Design review of a minibinder against a Streptosporangiales WD40 repeat protein

A site made largely of β-strands poses two chemical problems: exposed backbone groups need hydrogen-bond partners, and nonpolar side chains must be covered without stranding their charged neighbours. Here the site belonged to a WD40 repeat domain-containing protein from Streptosporangiales, and the binder had 63 residues. All structures and binding outcomes were computed, and none was measured.

Target sequence: MQGVRPAAQAIAVIELEGRAVAVVGGDDPTIQVWEVGQEEPIGLALAGHTSGVTDLATAWVRGRAIVVSGSDDDTTRVWDLASGEQIGEPLMSAMSLTVAEVGGVPVLVTGHADTTVRVWDLSFAGAQR

Starting binder: SISIKFPNKTPPLSKEQVKSILEDIAILLDTSPDLTLEKAPEGIKKLIKEKHGVESEYEVFNN

In silico complex, binder last:
């Protein structure tokens, strides 16, 4: 039997309702979602990229768990982890990405080959009020 | 959104350099409780110059 875990180029972990969930990206454009300690992926996948996924991060935005992914398809995408649906339009390509908070505001930080760093306000990814 | 740009005179940054810069920026933001989104660009610019030796500029825009 080949290994249960795919060869990953990116991985991120977040806790959902007391369970550890891993988001895994690699040469497959579809991002897989695993419950840590399970032998099979959860039946949820994040589909939309057209090339491999090179970077992943997870964050909470006003109680909503989100995934941010960077891909060789020259896009960065934001996903609702609960539904598996993309939030908003794809963002520009990024060479690398991470998440942080500034004064309680969740932000995405992206770095680019053209020597640009961008800070994106992630508040749009939270639930509507 | 906020965009912070480096001067064009430098050679292109490697993926390793960019990753290192982003990790330092995330640490700065997460560990600076008095920093606001308005003041973050200046803090980031200072960090990049002091730790990575790269002059940078920034602009603010809405996306």
């Amino acid at each position: 039997m080949q290994g249960v875990r795919p060869a990953a180029q990116a991985i991120a972990v977040i806790e959902l309702e007391g369970r550890a969930v891993a988001v895994v990206g690699g040469d497959d454009p579809t991002i897989q979602v695993w419950e840590v300690g399970q032998e099979e992926p959860i039946g949820l996948a994040l589909a939309g990229h057209t090339s491999g996924v090179t970077d992943l991060a997870t964050a909470w935005v006003r109680g909503r768990a989100i995934v941010v992914s960077g891909s060789d398809d020259d896009t960065t995408r934001v996903w609702d982890l609960a539904s598996g649906e993309q939030i908003g339009e794809p963002l520009m390509s990024a060479m690398s990405l991470t998440v942080a908070e500034v004064g309680g505001v969740p932000v995405l930080v992206t770095g680019h080959a053209d020597t640009t760093v961008r800070v994106w306000d992630l508040s749009f990814a939270g639930a509507q009020r | 959104s906020i965009s912070i740009k480096f001067p064009n005179k430098t050679p292109p940054l490697s993926k390793e350099q960019v990753k290192s810069i982003l990790e330092d920026i995330a640490i700065l933001l997460d560990t600076s409780p008095d920093l606001t989104l308005e003041k973050a660009p200046e803090g980031i610019k200072k960090l990049i110059k002091e730790k990575h030796g790269v002059e940078s500029e920034y602009e603010v825009f809405n996306n």

Each step mutated the incumbent, the best design so far. Residues belong to the binder unless labelled as the target's.

Step 1 combined V18S and T36M. Helix residue V18 had rested against target M95 and G111, while loop residue T36 grazed target V102. The variant came out far behind in the prediction. It had no reliable pose; losing nonpolar contact at position 18 was one possible cause.

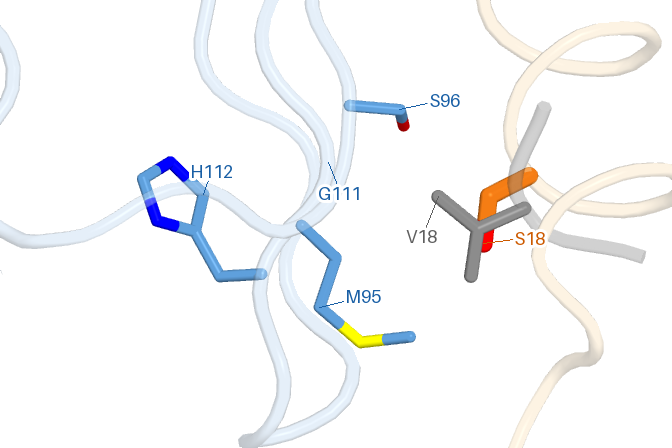
V18S beside target M95 and G111, with the old side chain gray, the new one orange and target residues blue. These views use one predicted model apiece and draw its polar contacts as dashes; the text follows the consensus of the predictions, so the two can differ.

Step 2 made S3Q and D30N. Loop residue S3 had brushed target T116 to R118, and helix residue D30 had touched target A100 and hydrogen-bonded to the target E101 backbone. The pair was predicted to strengthen binding and was kept. Q3 lay against target R118 and hydrogen-bonded to it, while N30 preserved the aspartate's contacts. Either the new bond or the removal of negative charge near target E101 may have helped.

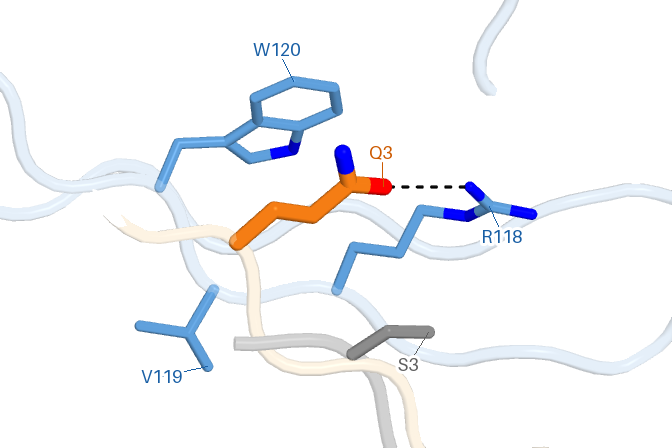
S3Q near target R118 and W120, with the old binder laid onto the new pose.

Step 3 tried I4V and L37I in the loops, where I4 had skimmed target V117 and L37 had leaned on target V102. This design underperformed badly in silico. V4 gained a backbone hydrogen bond with target V117 and I37 also reached target V105, so the contacts did not explain the loss.

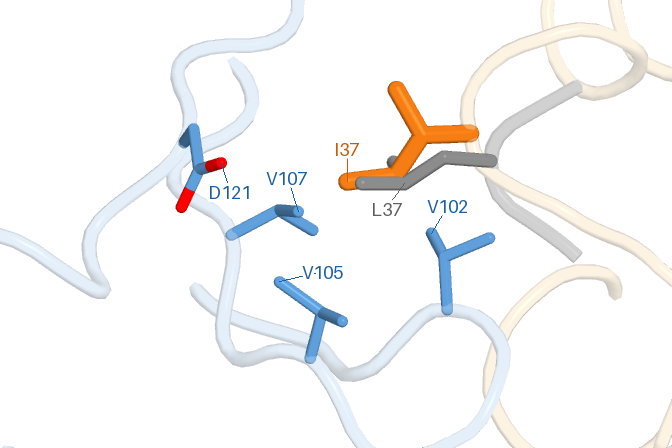
L37I among target V102, V105 and V107.

Step 4 introduced P7E and A26K. Strand residue P7 had no steady partner, and helix residue A26 had scarcely reached target T98 to A100. The variant came out ahead in the prediction and became the incumbent. K26 lay across target T98 and A100, while E7 only grazed target T116. Lysine's long chain may have filled a gap, or removing proline may have regularized the strand.

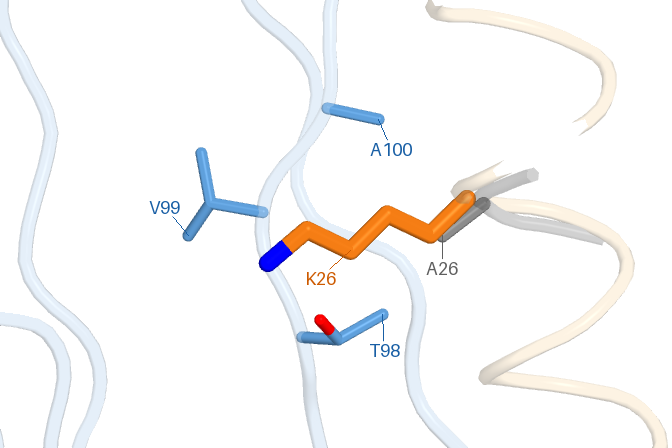
A26K beside target T98, V99 and A100.

Step 5 paired I25V with K26Q, where I25 had contacted target V109 and K26 target T98 and A100. Predicted binding was essentially unchanged, and the incumbent stayed. V25 still met target V109, and Q26 hydrogen-bonded to target T98 and the target V99 backbone, suggesting some tolerance in this turn of helix.

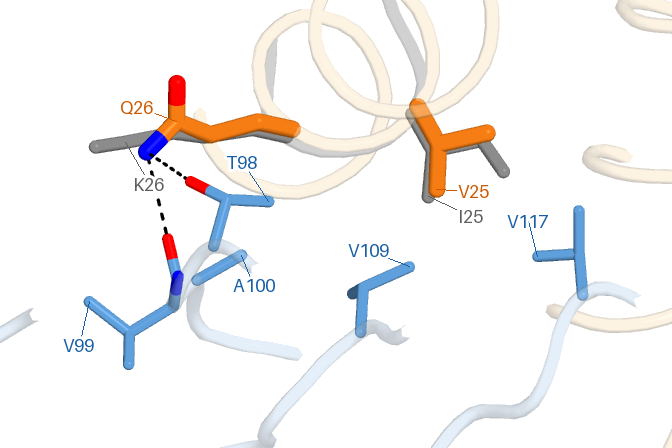
K26Q and I25V near target T98, V99 and V109.

Step 6 made I2P and I4V. In the incumbent, these isoleucines formed backbone hydrogen bonds with target D121 and V119, respectively. The mutations were predicted to weaken binding. The pose shifted and neither new residue held a steady contact. Proline lacks a backbone NH and may have disrupted the pairing.

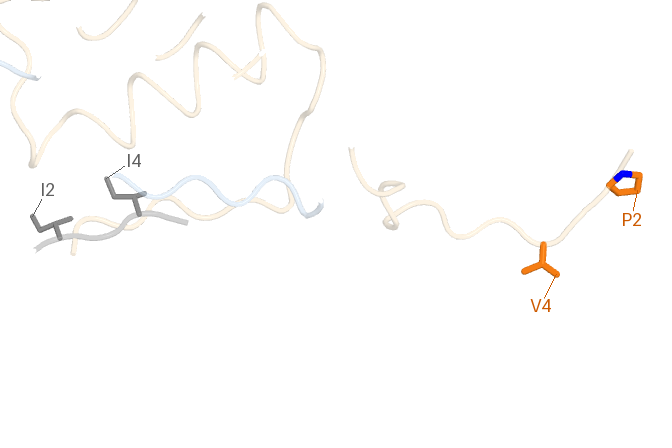
I4V and I2P, with the old binder overlaid on the new pose and no target residue close enough to draw.

Step 7 tested Q3I and N30M. Q3 had hydrogen-bonded to target R118 and touched target W120, while N30 engaged target A100 and E101. The prediction was about level, so neither was kept. I3 paired with the target V119 backbone and contacted target W120 and D121, but M30 lost the bond to target E101. A gain and a loss may have cancelled.

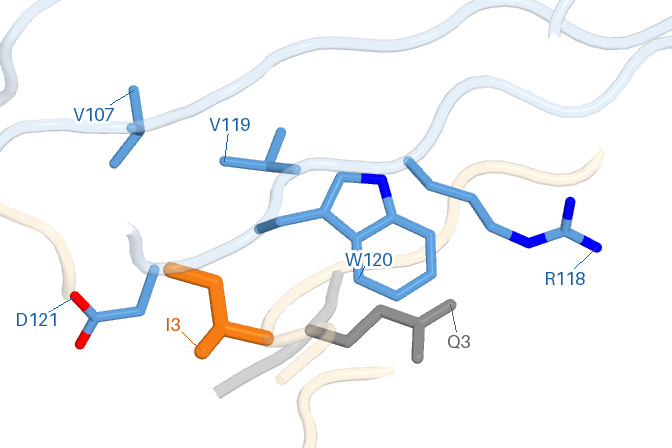
Q3I beside target V119, W120 and D121.

Step 8 introduced K15W and T36W. Helix residue K15 had lain against target M95 and A113, with T36 at the edge of target V102. In silico, the variant underperformed by a wide margin. No dependable pose emerged, perhaps because one or both bulky rings could not be accommodated.

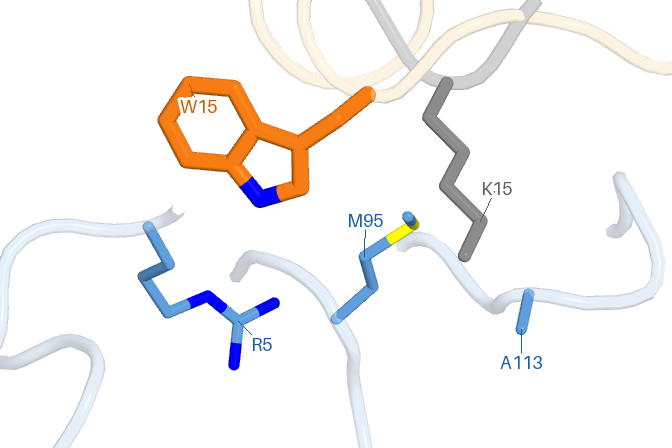
K15W near target R5, M95 and A113.

Step 9 combined K5I with the reversions Q3S and N30D. Strand residue K5 had pressed against the like-charged target R118, Q3 had bonded to that arginine, and N30 to target E101. The design came out behind in the prediction. I5 met target T116, S3 only brushed target V119, and D30 kept the existing contacts. Undoing step 2 may have outweighed any relief of repulsion.

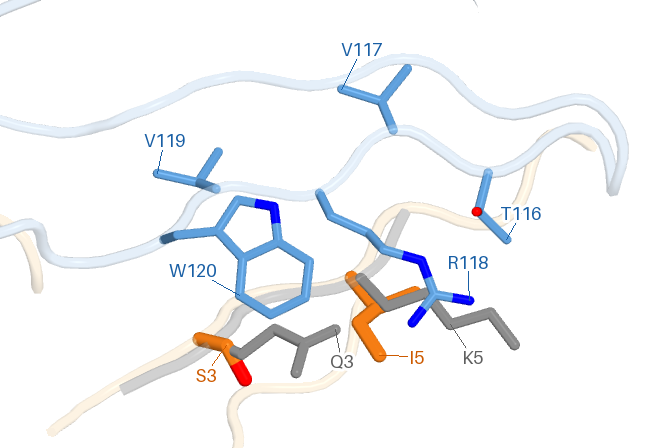
K5I and Q3S along target T116 to W120.

Step 10 made S1E and K5Q, where S1 had no steady partner and K5 adjoined target R118. Predicted binding weakened sharply. E1 stayed free and Q5 hydrogen-bonded to target R118. The cost may have lain elsewhere, since L13 and V18 lost target T115 and L22 lost target G111.

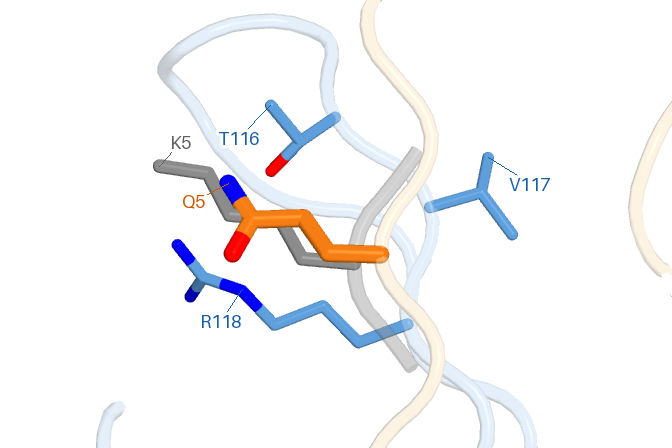
K5Q beside target T116 and R118.

Step 11 changed the helix with K15I, L22A and I25M. L22 had nestled among target S96, L97, V109, T110, G111 and V117, flanked by K15 on target M95 and A113 and I25 on target V109. The variant fell far behind in the prediction. I15 and M25 still made contact, but A22 hardly reached the surface. Emptying the leucine's site was the likeliest cause, though it was not isolated.

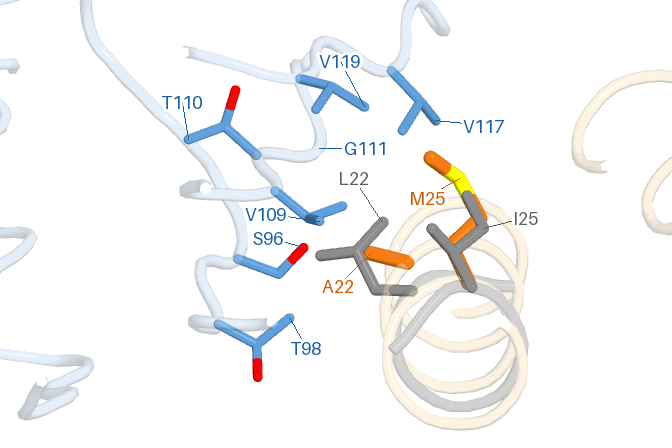
L22A and I25M near target S96, V109, G111 and V117.

Step 12 tried I2R and K5E. I2 had paired with the target D121 backbone, and K5 sat by target R118. The result underperformed in silico. R2 kept the backbone bond and E5 formed a salt bridge with target R118, but Q3 lost its bond to that arginine and N8 its bond to target T115. Those losses may have outweighed the charge pairing.

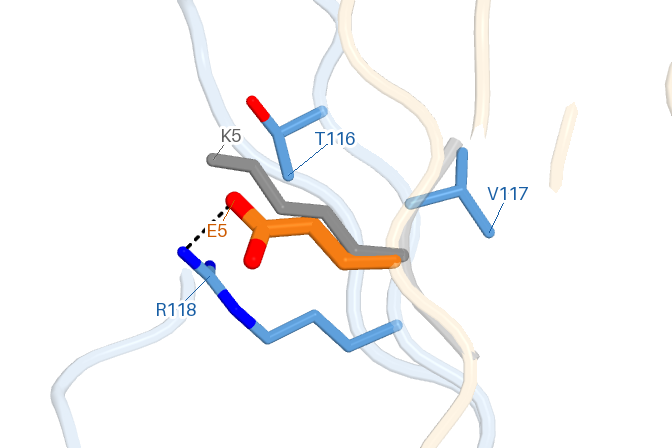
K5E beside target T116, V117 and R118.

Step 13 made Q3M and I4V. Q3 had engaged target R118 and W120, and I4 the target V119 backbone. This pair outperformed the incumbent in silico and replaced it. Both residues formed backbone bonds with target V119, while M3 covered target W120 and D121 and I2 settled against target R118 and W120. Closer strand pairing with nonpolar cover probably helped. I4V had also appeared in two losing variants, so its own contribution was unclear.

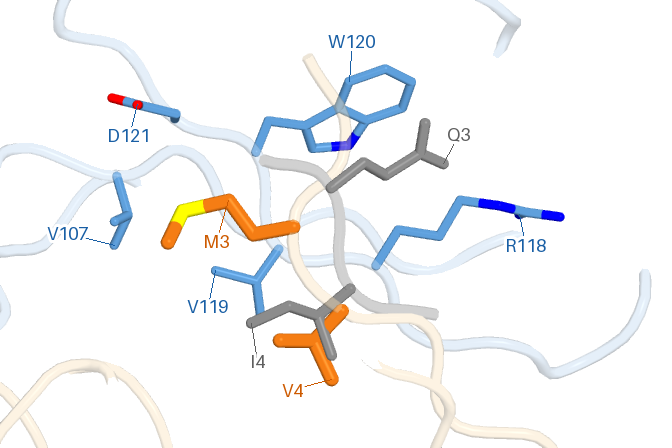
Q3M and I4V along target R118 to D121.

Step 14 combined S1M, I2R and M3S. S1 had paired with target D121, I2 had touched target R118 and W120, and M3 had spanned target V119 to D121. Together they were predicted to weaken binding. M1 reached target L91, W120 and F124, and R2 paired with target D121, but S3 retained only target W120. Reduced contact with target V119 may have been responsible.

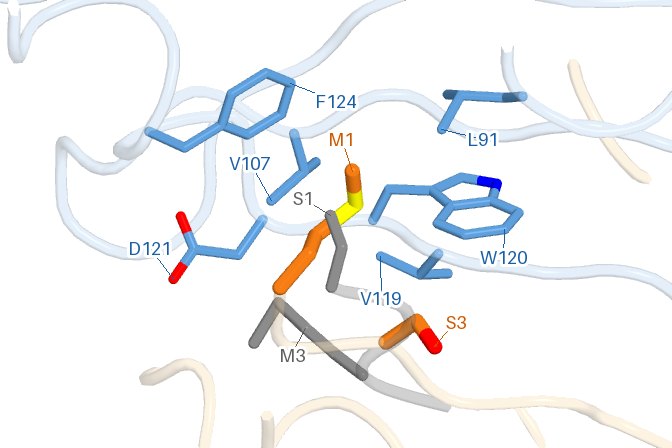
S1M and M3S near target L91, W120 and F124.

Step 15 introduced I2P, M3K and L37I. I2 and M3 had lain along target R118 to D121, and L37 against target V102 and V105. The prediction put this variant far behind. P2 kept only target W120, K3 had no steady contact, and I37 kept only target V102. Both the strand pairing and the loop packing appeared to suffer.

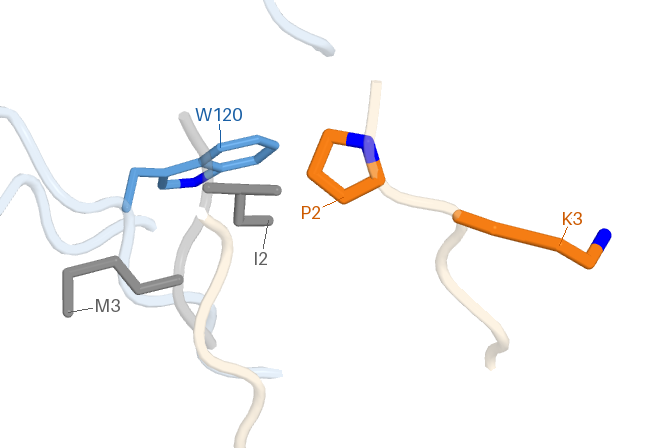
M3K and I2P near target W120, with the old binder superposed on the new pose.

Step 16 made L22R and L35V. L22 had occupied the site around target L97, V109 and V117, while loop residue L35 skimmed target V102 and G103. The design underperformed severely in silico. It yielded no trustworthy pose, plausibly because arginine brought a charge into a largely nonpolar site.

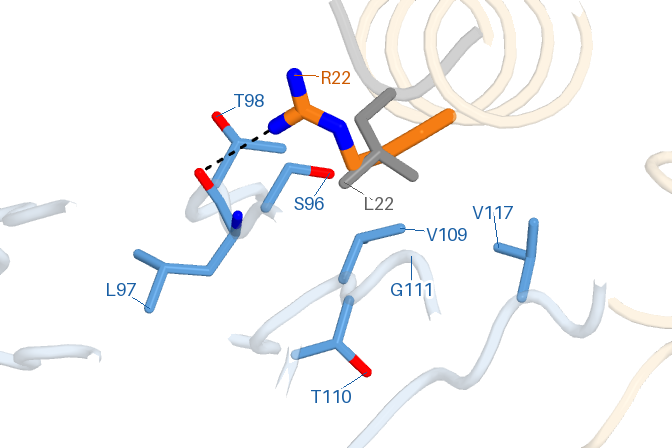
L22R among target L97, V109 and V117.

Step 17 combined K5L, N8H and T10I. K5 had adjoined target R118, strand residue N8 had bonded to the target T115 backbone, and loop residue T10 had no steady partner. The variant came out ahead in the prediction and was kept. L5, H8 and I10 formed backbone bonds with target V119, V117 and T115, respectively. The strand had slid by about two residues, putting L5 in M3's former place against target W120 and D121. Longer pairing and removal of the like-charge contact probably helped, though no single mutation could be credited.

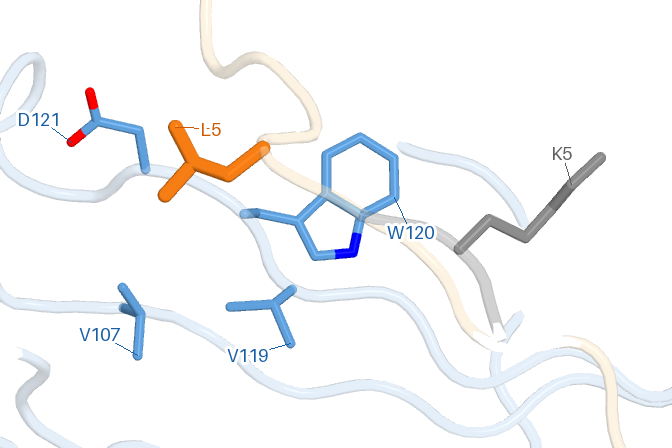
K5L near target V119, W120 and D121, with the old binder laid onto the new pose.

That design was the best overall and came out far ahead of the start in the prediction. It carried S3M, I4V, K5L, P7E, N8H, T10I, A26K and D30N, and its interface was modelled with confidence.

Final binder: SIMVLFEHKIPPLSKEQVKSILEDIKILLNTSPDLTLEKAPEGIKKLIKEKHGVESEYEVFNN

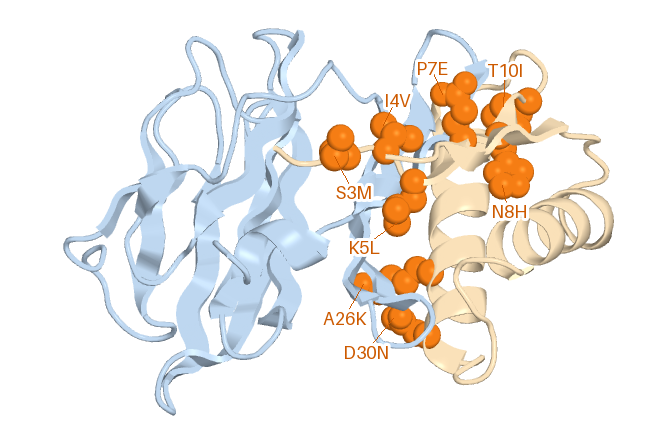
The final complex, with the target pale blue, the binder pale orange and side chains that differ from the start as orange spheres.

The predictions favored a binder that paired its backbone along target T115 to D121, through positions 3, 5, 6, 8 and 10. Nonpolar side chains at 2, 4 and 5 gathered around target W120, and glutamate at 7 complemented target R118. On the helix, they favored valine at 18 against target M95, leucine at 22 in the site around target V109, an aliphatic residue at 25, a long side chain with a polar end at 26 and a neutral one at 30. Leucines at 29 and 37 covered target V102.

The changes to avoid, all inferred from combined mutations, were a small or charged residue at 22, serine at 18, tryptophans at 15 and 36, proline or arginine at 2, and isoleucine at 37. An added hydrogen bond or salt bridge to target R118 did not reliably improve predicted binding.